Side-chain changes in a minibinder against a DUF2789 domain-containing protein

The target is a DUF2789 domain-containing protein, shown here as a sequence that may cover just one domain: MQAPIHSLPALFKQLGLPAEPADIEKFVSSHSPLKADLRLDKAFFWTPSQADFLREEILEDADWAEVVDQLNLMLRTKPITGAKN

Its binding site is a largely helical surface that runs from an acidic patch, across exposed hydrophobic side chains, to loops bearing lysines. The starting binder is a helical miniprotein of 92 residues: SAKLALARVVAEKIRKTDELIRALGPISDQARIRLESFKTLLKESLARGLAGDTDDEVENAGKAIETVFEQRVKREKRRAKKALKEKLKAAQ

Modelled complex:
């Protein structure tokens, strides 16, 4: 039995995305903020296979659920930026 | 204000998470560990939500936090119920 390794980089690899820290930061900044009433799996930038995977993780008590929660909130909150006033 | 409302929502969710840790932690060390980490995620999400430029952005962050919180609570309660059920079966 293979031990599950469920980290944010591992999720990105599972989705077929570049998974280095800088790649993840770029992905999040490029696509945030998602509107709160848009389900994560419904975002336009997923491939059909990626959307299917995320939908299954949302609907089931799955091993990736905590990491998906993390990504979900990262995509819906704005990164802290410098002064804007 | 929207930012004050966001801060109040997150404070409430942190309090409820602490209540869950108290209730579920004795049943499951994993639940305690996951919920402690979840408090950190809530605090980070608050900081990012407060960086919103408009009331709509701040409100969007609050709604997202509430939705994820509700999903997490349901999942942890379901996991804890299953764990307790398995312990009771093993005792028979």
């Amino acid at each position: 039995m293979q031990a599950p390794i469920h980290s944010l980089p591992a999720l990105f690899k599972q989705l077929g995305l570049p998974a280095e820290p800088a790649d993840i930061e770029k992905f999040v900044s490029s696509h945030s903020p998602l509107k709160a009433d848009l389900r994560l799996d419904k975002a336009f930038f997923w491939t059909p296979s990626q959307a299917d995977f995320l939908r299954e993780e949302i609907l089931e008590d799955a091993d990736w659920a905590e990491v998906v929660d993390q990504l979900n909130l990262m995509l819906r909150t704005k990164p802290i930026t410098g002064a804007k006033n | 204000s929207a930012k004050l409302a966001l801060a109040r929502v997150v404070a409430e969710k942190i309090r409820k998470t602490d209540e869950l840790i108290r209730a579920l932690g004795p049943i499951s060390d994993q639940a305690r560990i996951r919920l402690e980490s979840f408090k950190t995620l809530l605090k980070e999400s608050l900081a990012r939500g407060l960086a919103g430029d408009t009331d709509d952005e701040v409100e969007n962050a609050g709604k997202a936090i509430e939705t994820v919180f509700e999903q997490r609570v349901k999942r942890e309660k379901r996991r804890a119920k299953k764990a307790l059920k398995e312990k009771l079966k093993a005792a028979q």

All structures and outcomes here are computed, so the rankings reflect predicted interfaces rather than measured affinities. Each design is made from the best one so far, called the parent, and compared with it. Changes always refer to binder residues.

Problem. In binder helix 3, R72 forms a salt bridge with target D69, while E76 sits near the like charge of target E66. How does a design with R72H and E76R fare?

Solution. It comes out behind in the prediction. Binder R76 pairs with target D61, and binder R75 and R78 gain hydrogen bonds to the target backbone, but H72 only grazes target E66 and D69. Losing the bridge at position 72 probably outweighs the gains.

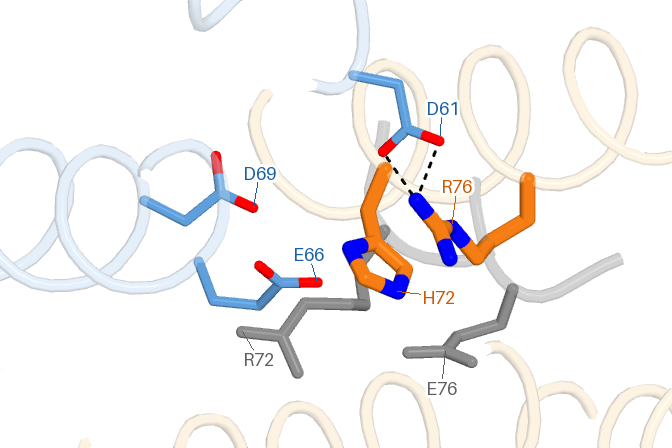
R72H and E76R, with old side chains in gray, new ones in orange and target D61, E66 and D69 in blue. The close-ups each come from a single predicted structure, whose polar contacts are dashed; a bond that most other predictions lack is treated as absent in the text.

Problem. Binder S37 has no lasting target contact, and Q71 just brushes target D69. What follows from S37Q and Q71R?

Solution. The design is superior by the score and becomes the parent, carrying both changes forward. Binder Q37 makes no lasting contact, while R71 rests against target I58. Arginine's longer reach may explain the gain, even as binder R79 loses its bridge to target D61, but neither change is tested alone.

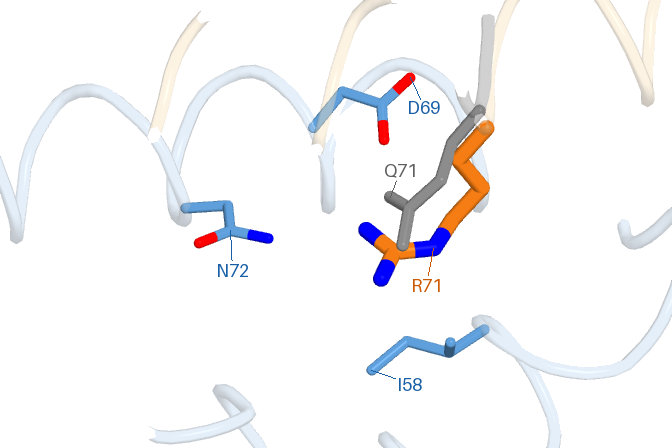
Q71R beside target I58, D69 and N72.

Problem. Binder S45, in helix 2, lightly touches target L73 and T77, and binder K63 lies against target A36. What do S45Y and K63H do?

Solution. The design is inferior by the score. Y45 contacts target L73, M74 and T77, and H63 stays on target A36, but binder N60 loses its hydrogen bonds to the backbone of target L34 and A36. Either new ring might shift the binder off that loop.

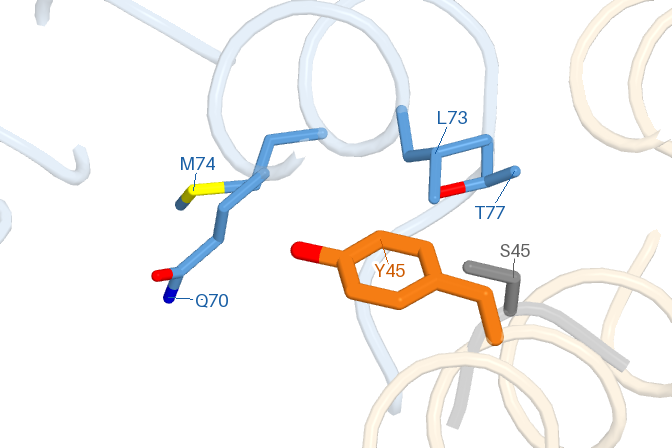
S45Y with target Q70, L73, M74 and T77.

Problem. Binder K63 meets target A36, while R72 leans on target E66 and pairs with D69. Where do K63V and R72I leave the design?

Solution. Far behind in the prediction. V63 still meets target A36, and I72 touches target D69 without balancing its charge. Binder R75 also loses its bridge to target E66. A hydrophobic side chain against the acidic patch is a likely cost.

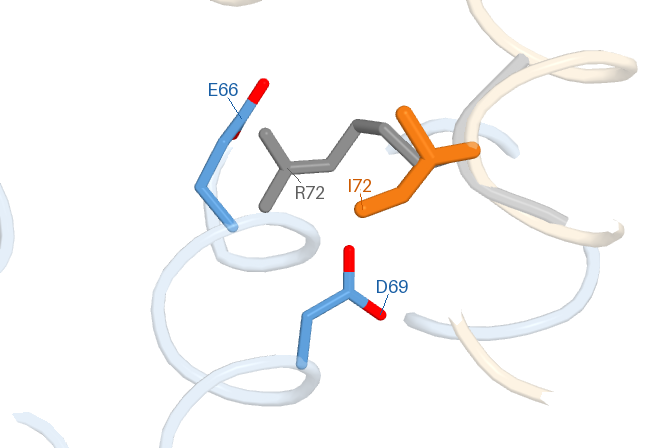
R72I beside target E66 and D69.

Problem. Binder R75 lies across target D61 and A65 and bridges to E66 and D69. Binder R79 bonds to the target's A62 backbone and pairs with E66. What happens with R75H and R79H?

Solution. By the score, this design is far inferior. H75 rests on target E60, H79 hardly reaches target A62, and their salt bridges are gone. Histidine is shorter than arginine and mostly neutral, which probably suits this acidic surface poorly.

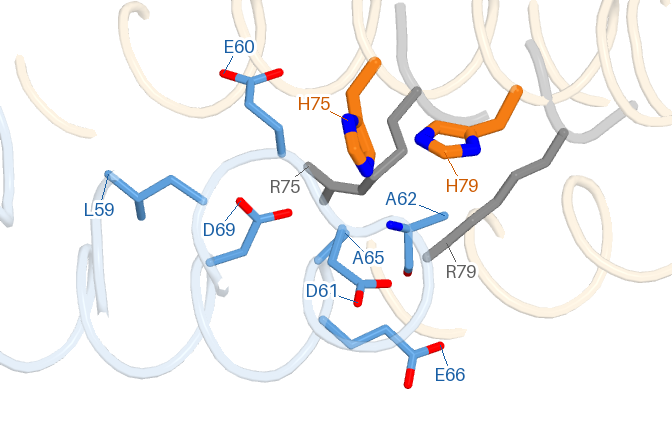
R75H and R79H among target E60, D61, A62, A65, E66 and D69.

Problem. Binder A47 skims target I80, E57 pairs with target K78, and N60 hydrogen-bonds to the backbone of target L34 and A36. How does a design with A47S, E57Q and N60S compare?

Solution. The parent stays ahead in the prediction. S47 and S60 hold no stable contact, and Q57 only brushes target P79 and I80. Serine seems too short to reach the loop, and neutral glutamine cannot form the salt bridge.

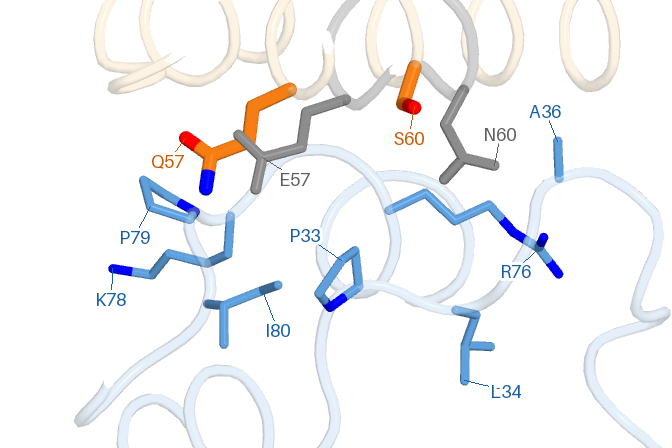
N60S and E57Q with target L34, A36, K78, P79 and I80.

Problem. D53, in a binder loop, pairs with target K78, and binder R71 rests on target I58. What is the effect of D53T and R71F?

Solution. The result is inferior by the score. F71 keeps the contact with target I58, but T53 lets go of target K78, and binder R75 no longer bridges to target E66. The lost charge pairs are the likeliest cause.

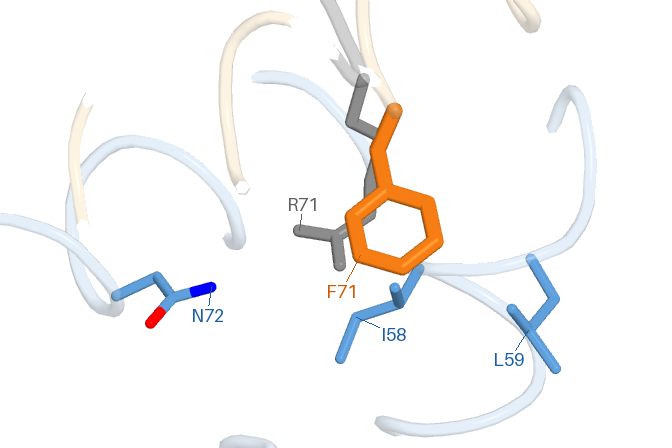
R71F near target I58, L59 and N72.

Problem. Binder R48 runs along target T77, K78 and P79, while N60 bonds to the target loop at L34 and A36. How do R48W and N60V affect the ranking?

Solution. The design falls behind in the prediction. W48 settles on target M74 and T77, and V60 on target A36 and R76. Valine's side chain cannot hydrogen-bond, and the new packing apparently fails to compensate.

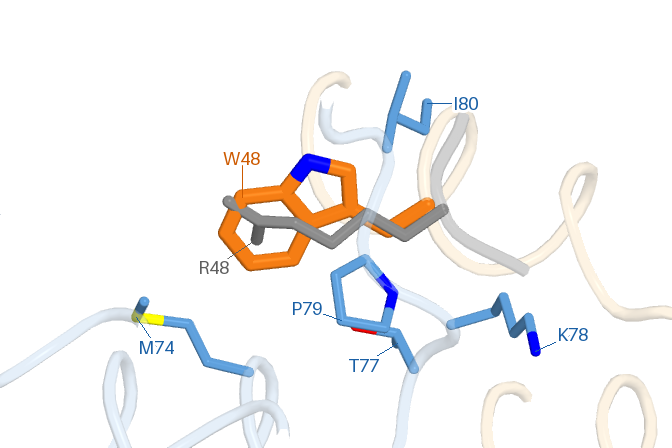
R48W with target M74, T77, K78, P79 and I80.

Problem. Binder N60 holds the target backbone at L34 and A36, and R75 pairs with target E66 and D69. What comes of N60I and R75N?

Solution. This design comes out far behind in the prediction. I60 lies against target A36 and R76 without hydrogen bonds, and N75 scarcely meets target A62 and A65. Other designs that replace N60 lose less, which suggests that removing R75 accounts for much of the drop.

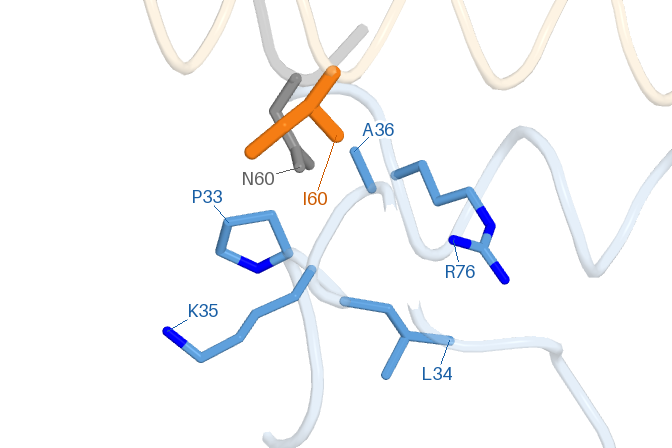
N60I beside target L34, K35, A36 and R76.

Problem. Binder A61 grazes target R76 and T77, V68 sits on target D69, N72 and L73, and binder R72 bridges to target D69. How do A61M, V68F and R72K perform together?

Solution. They are inferior to the parent by the score. M61 reaches target T77, F68 keeps valine's partners, and K72 pairs with target E66 and D69. However, binder R48, K63 and R75 lose contacts, including the R75 bridge to target E66. Added bulk may disturb the fit, or lysine may compete for that acid.

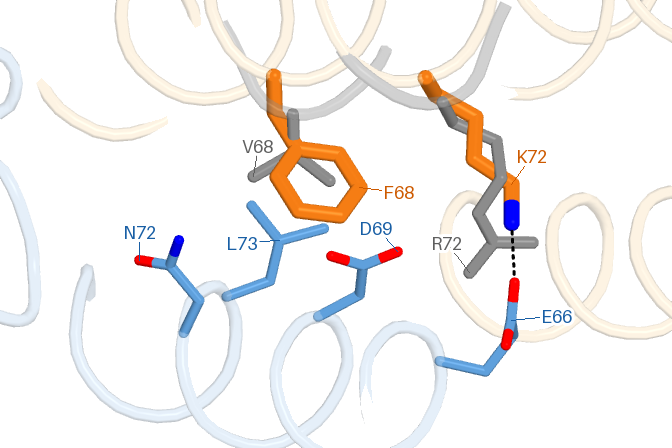
V68F and R72K with target E66, D69, N72 and L73.

Problem. Binder V68 contacts target D69, N72 and L73, and R79 engages target A62 and E66. What should be expected of V68Y and R79P?

Solution. The prediction puts the design behind. Y68 hydrogen-bonds to target N72 but leaves D69, binder P79 has no stable partner, and binder R75 loses its bridge to target E66. Proline removes a charge and may distort helix 3, so the tyrosine's own effect is unclear.

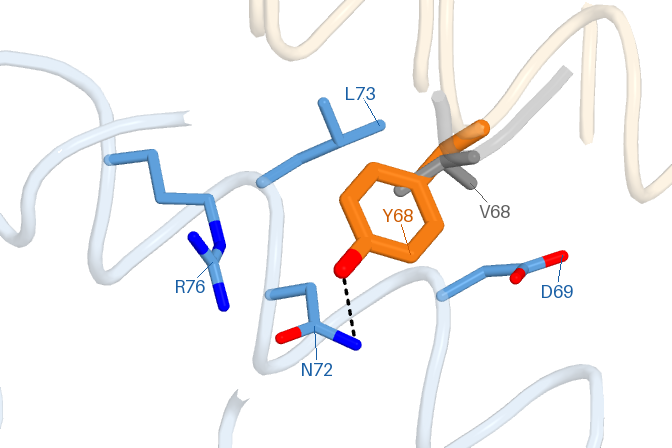
V68Y near target D69, N72, L73 and R76.

Problem. Binder G49 is in faint contact with target T77, E57 pairs with target K78, and binder R78 with target D61. Where does a design with G49L, E57D and R78N rank?

Solution. It is inferior by the score. L49 and N78 make no lasting contact, and the shorter D57 gives up target K78, merely brushing P33. Binder R79 picks up a bridge to target D61, which apparently does not offset the lost pairs.

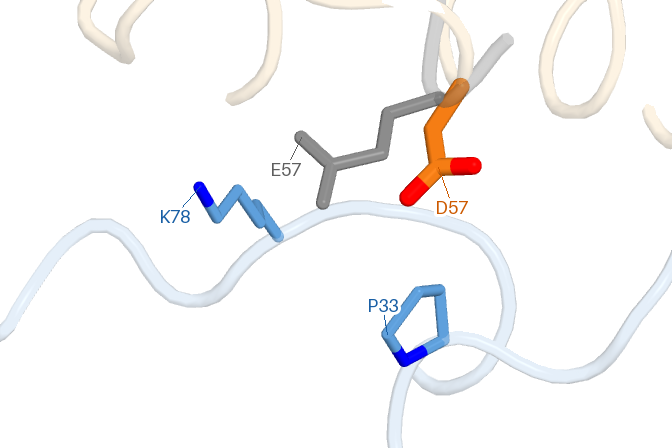
E57D with target P33 and K78.

Problem. Binder L41, in helix 2, nestles against target D69, Q70 and L73, and R72 pairs with that same D69. What results from L41H and R72Y?

Solution. The design is far inferior by the score. The binder cannot be placed reliably on the target, so there are no new contacts to interpret. Removing central hydrophobic packing together with a neighbouring salt bridge is a plausible cause.

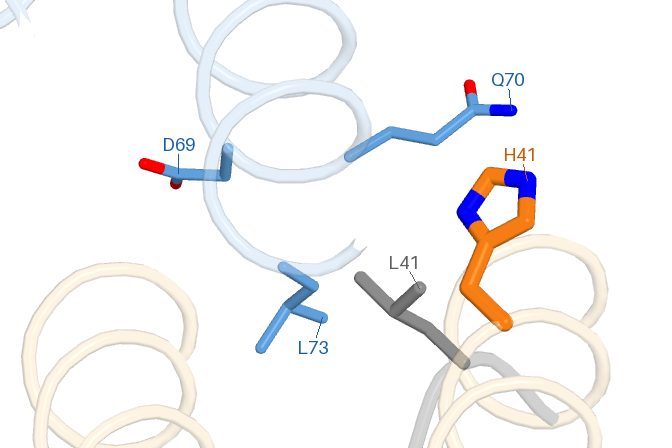
L41H with target D69, Q70 and L73.

Problem. Binder K63 touches target A36, and E76 lies close to the similarly charged target E66. How does the pairing of K63F and E76Q turn out?

Solution. It lands far behind in the prediction. Q76 replaces the repulsion with a hydrogen bond to target E66, but F63 leaves target A36, and binder N60, V68 and R71 all lose some packing. The large ring may unseat the binder, though the contacts do not fully explain so steep a drop.

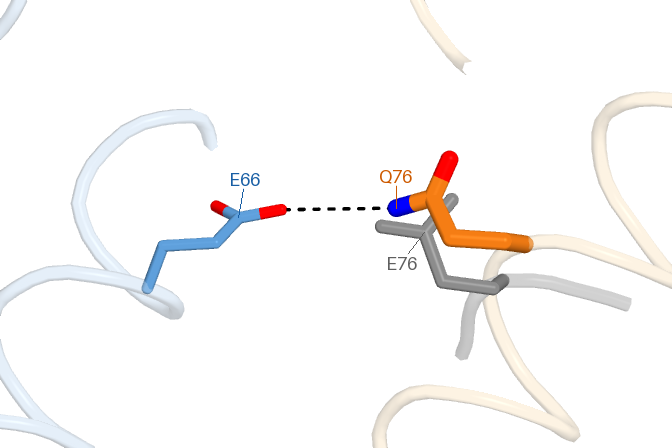
E76Q beside target E66.

Problem. Binder R48 lies along target T77, K78 and P79, and K63 against target A36. What do R48Q and K63I bring?

Solution. The parent remains superior by the score. Q48 hydrogen-bonds to target T77 and touches I80, while I63 stays on target A36. Binder N60 trades packing against target K35 for a bond to the target's R76 backbone. These contacts offer no clear reason, although both changes remove positive charge from the partner of an acidic target.

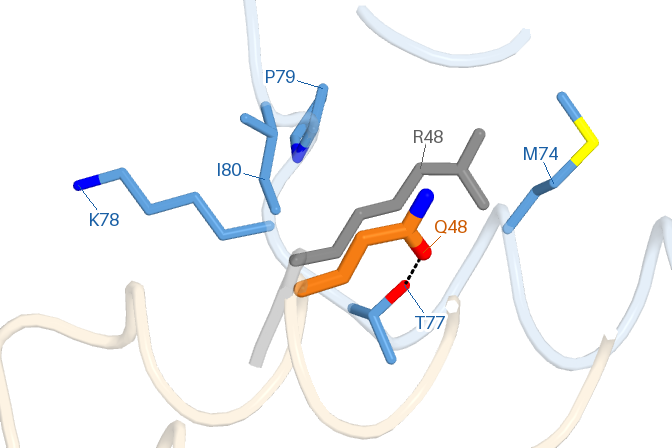
R48Q among target M74, T77, K78, P79 and I80.

Problem. Binder G49 just reaches target T77, and A61 skims target R76 and T77. How does the design fare with G49M and A61D?

Solution. It is far inferior by the score. M49 lies on target T77, which binder R48 no longer packs against, and the new aspartate forms no salt bridge with target R76. An unpaired charge at the interface may be costly, and methionine may crowd R48.

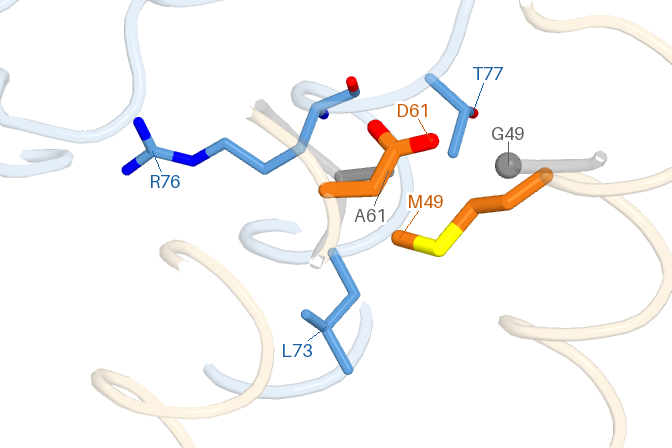
G49M and A61D near target L73, R76 and T77.

Problem. Binder S45 lightly contacts target L73 and T77, while D53 and E57 both pair with target K78. What is the outcome of S45G, D53H and E57D?

Solution. The design comes out behind in the prediction. G45 and H53 have no stable contacts, D57 touches target K78 without a salt bridge, and binder N60 loses its hydrogen bonds to the target loop. This end of the interface probably loosens, and glycine may also destabilize helix 2.

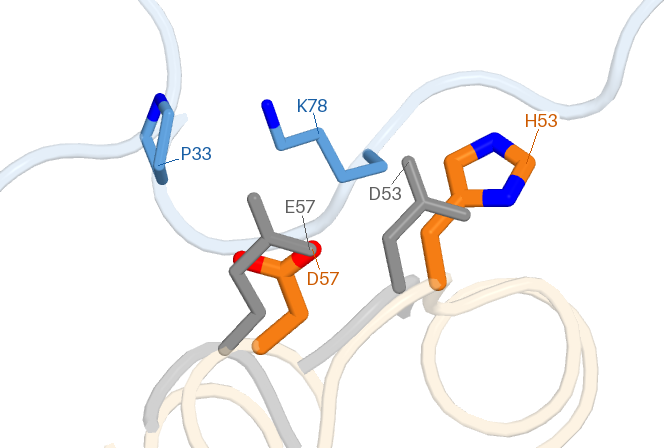
E57D and D53H with target P33 and K78.

Problem. Binder G25 in helix 1 and K82 in helix 3 have no lasting target contact, and S45 grazes target L73 and T77. What happens with G25S, S45T and K82R?

Solution. The design comes out ahead in the prediction and becomes the parent. S25 stays out of contact, T45 still grazes the same residues, and R82 bridges to target D61. Binder R48 adds packing against target I80, and N60 a bond to the target's R76 backbone. The new bridge is a plausible contributor, but no change is isolated.

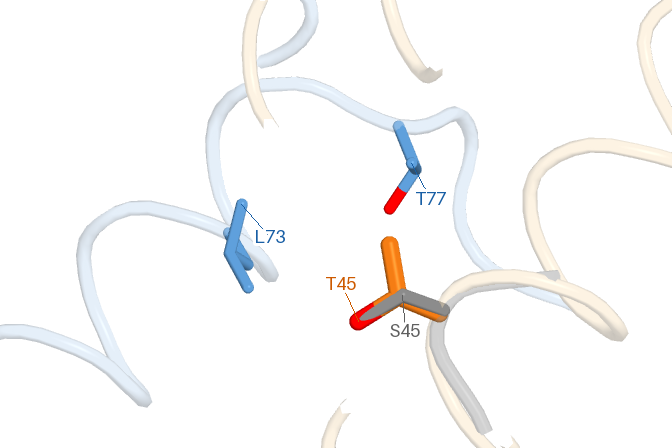
S45T beside target L73 and T77.

This last parent is the best design overall. It carries G25S, S37Q, S45T, Q71R and K82R, has a confidently predicted interface and is far superior to the start by the score. Its sequence is: SAKLALARVVAEKIRKTDELIRALSPISDQARIRLEQFKTLLKETLARGLAGDTDDEVENAGKAIETVFERRVKREKRRAKRALKEKLKAAQ

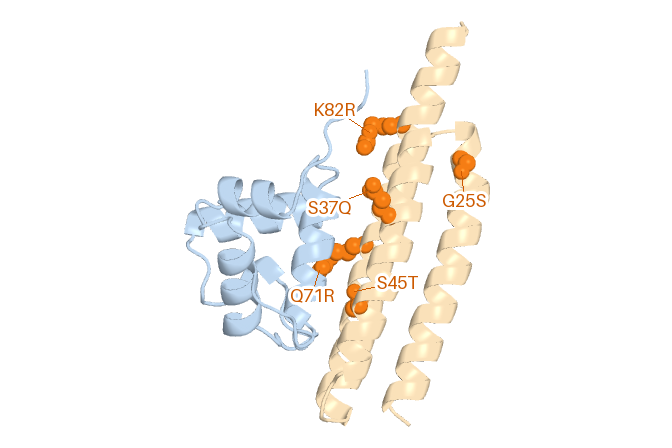
The whole final complex, with the target in pale blue, the binder in pale orange and side chains that differ from the start as orange spheres.

Because changes come in groups, the preference at any one position is an inference. Above all, the predictions favor long, positive side chains on binder helix 3 facing target D61, E66 and D69. Binder R72, R75, R79 and R82 fill this role, joined by R34 from helix 2, while R71 lies against target R39 and I58. In the middle, they favor moderately sized hydrophobic residues, binder L41 and V68, around target L73, with the small A64 against target R76.

At the other end, the predictions favor asparagine at binder position 60 to bond with the target backbone, acidic D53 and E57 near target K78, R48 along target T77 and I80, and lysine retained at 63. They disfavor neutral replacements for the arginines at the acidic patch, shorter side chains that fall out of reach of polar partners, an acid at binder position 61, and extra bulk at 45, 49, 63 or 68, even where it adds local contact.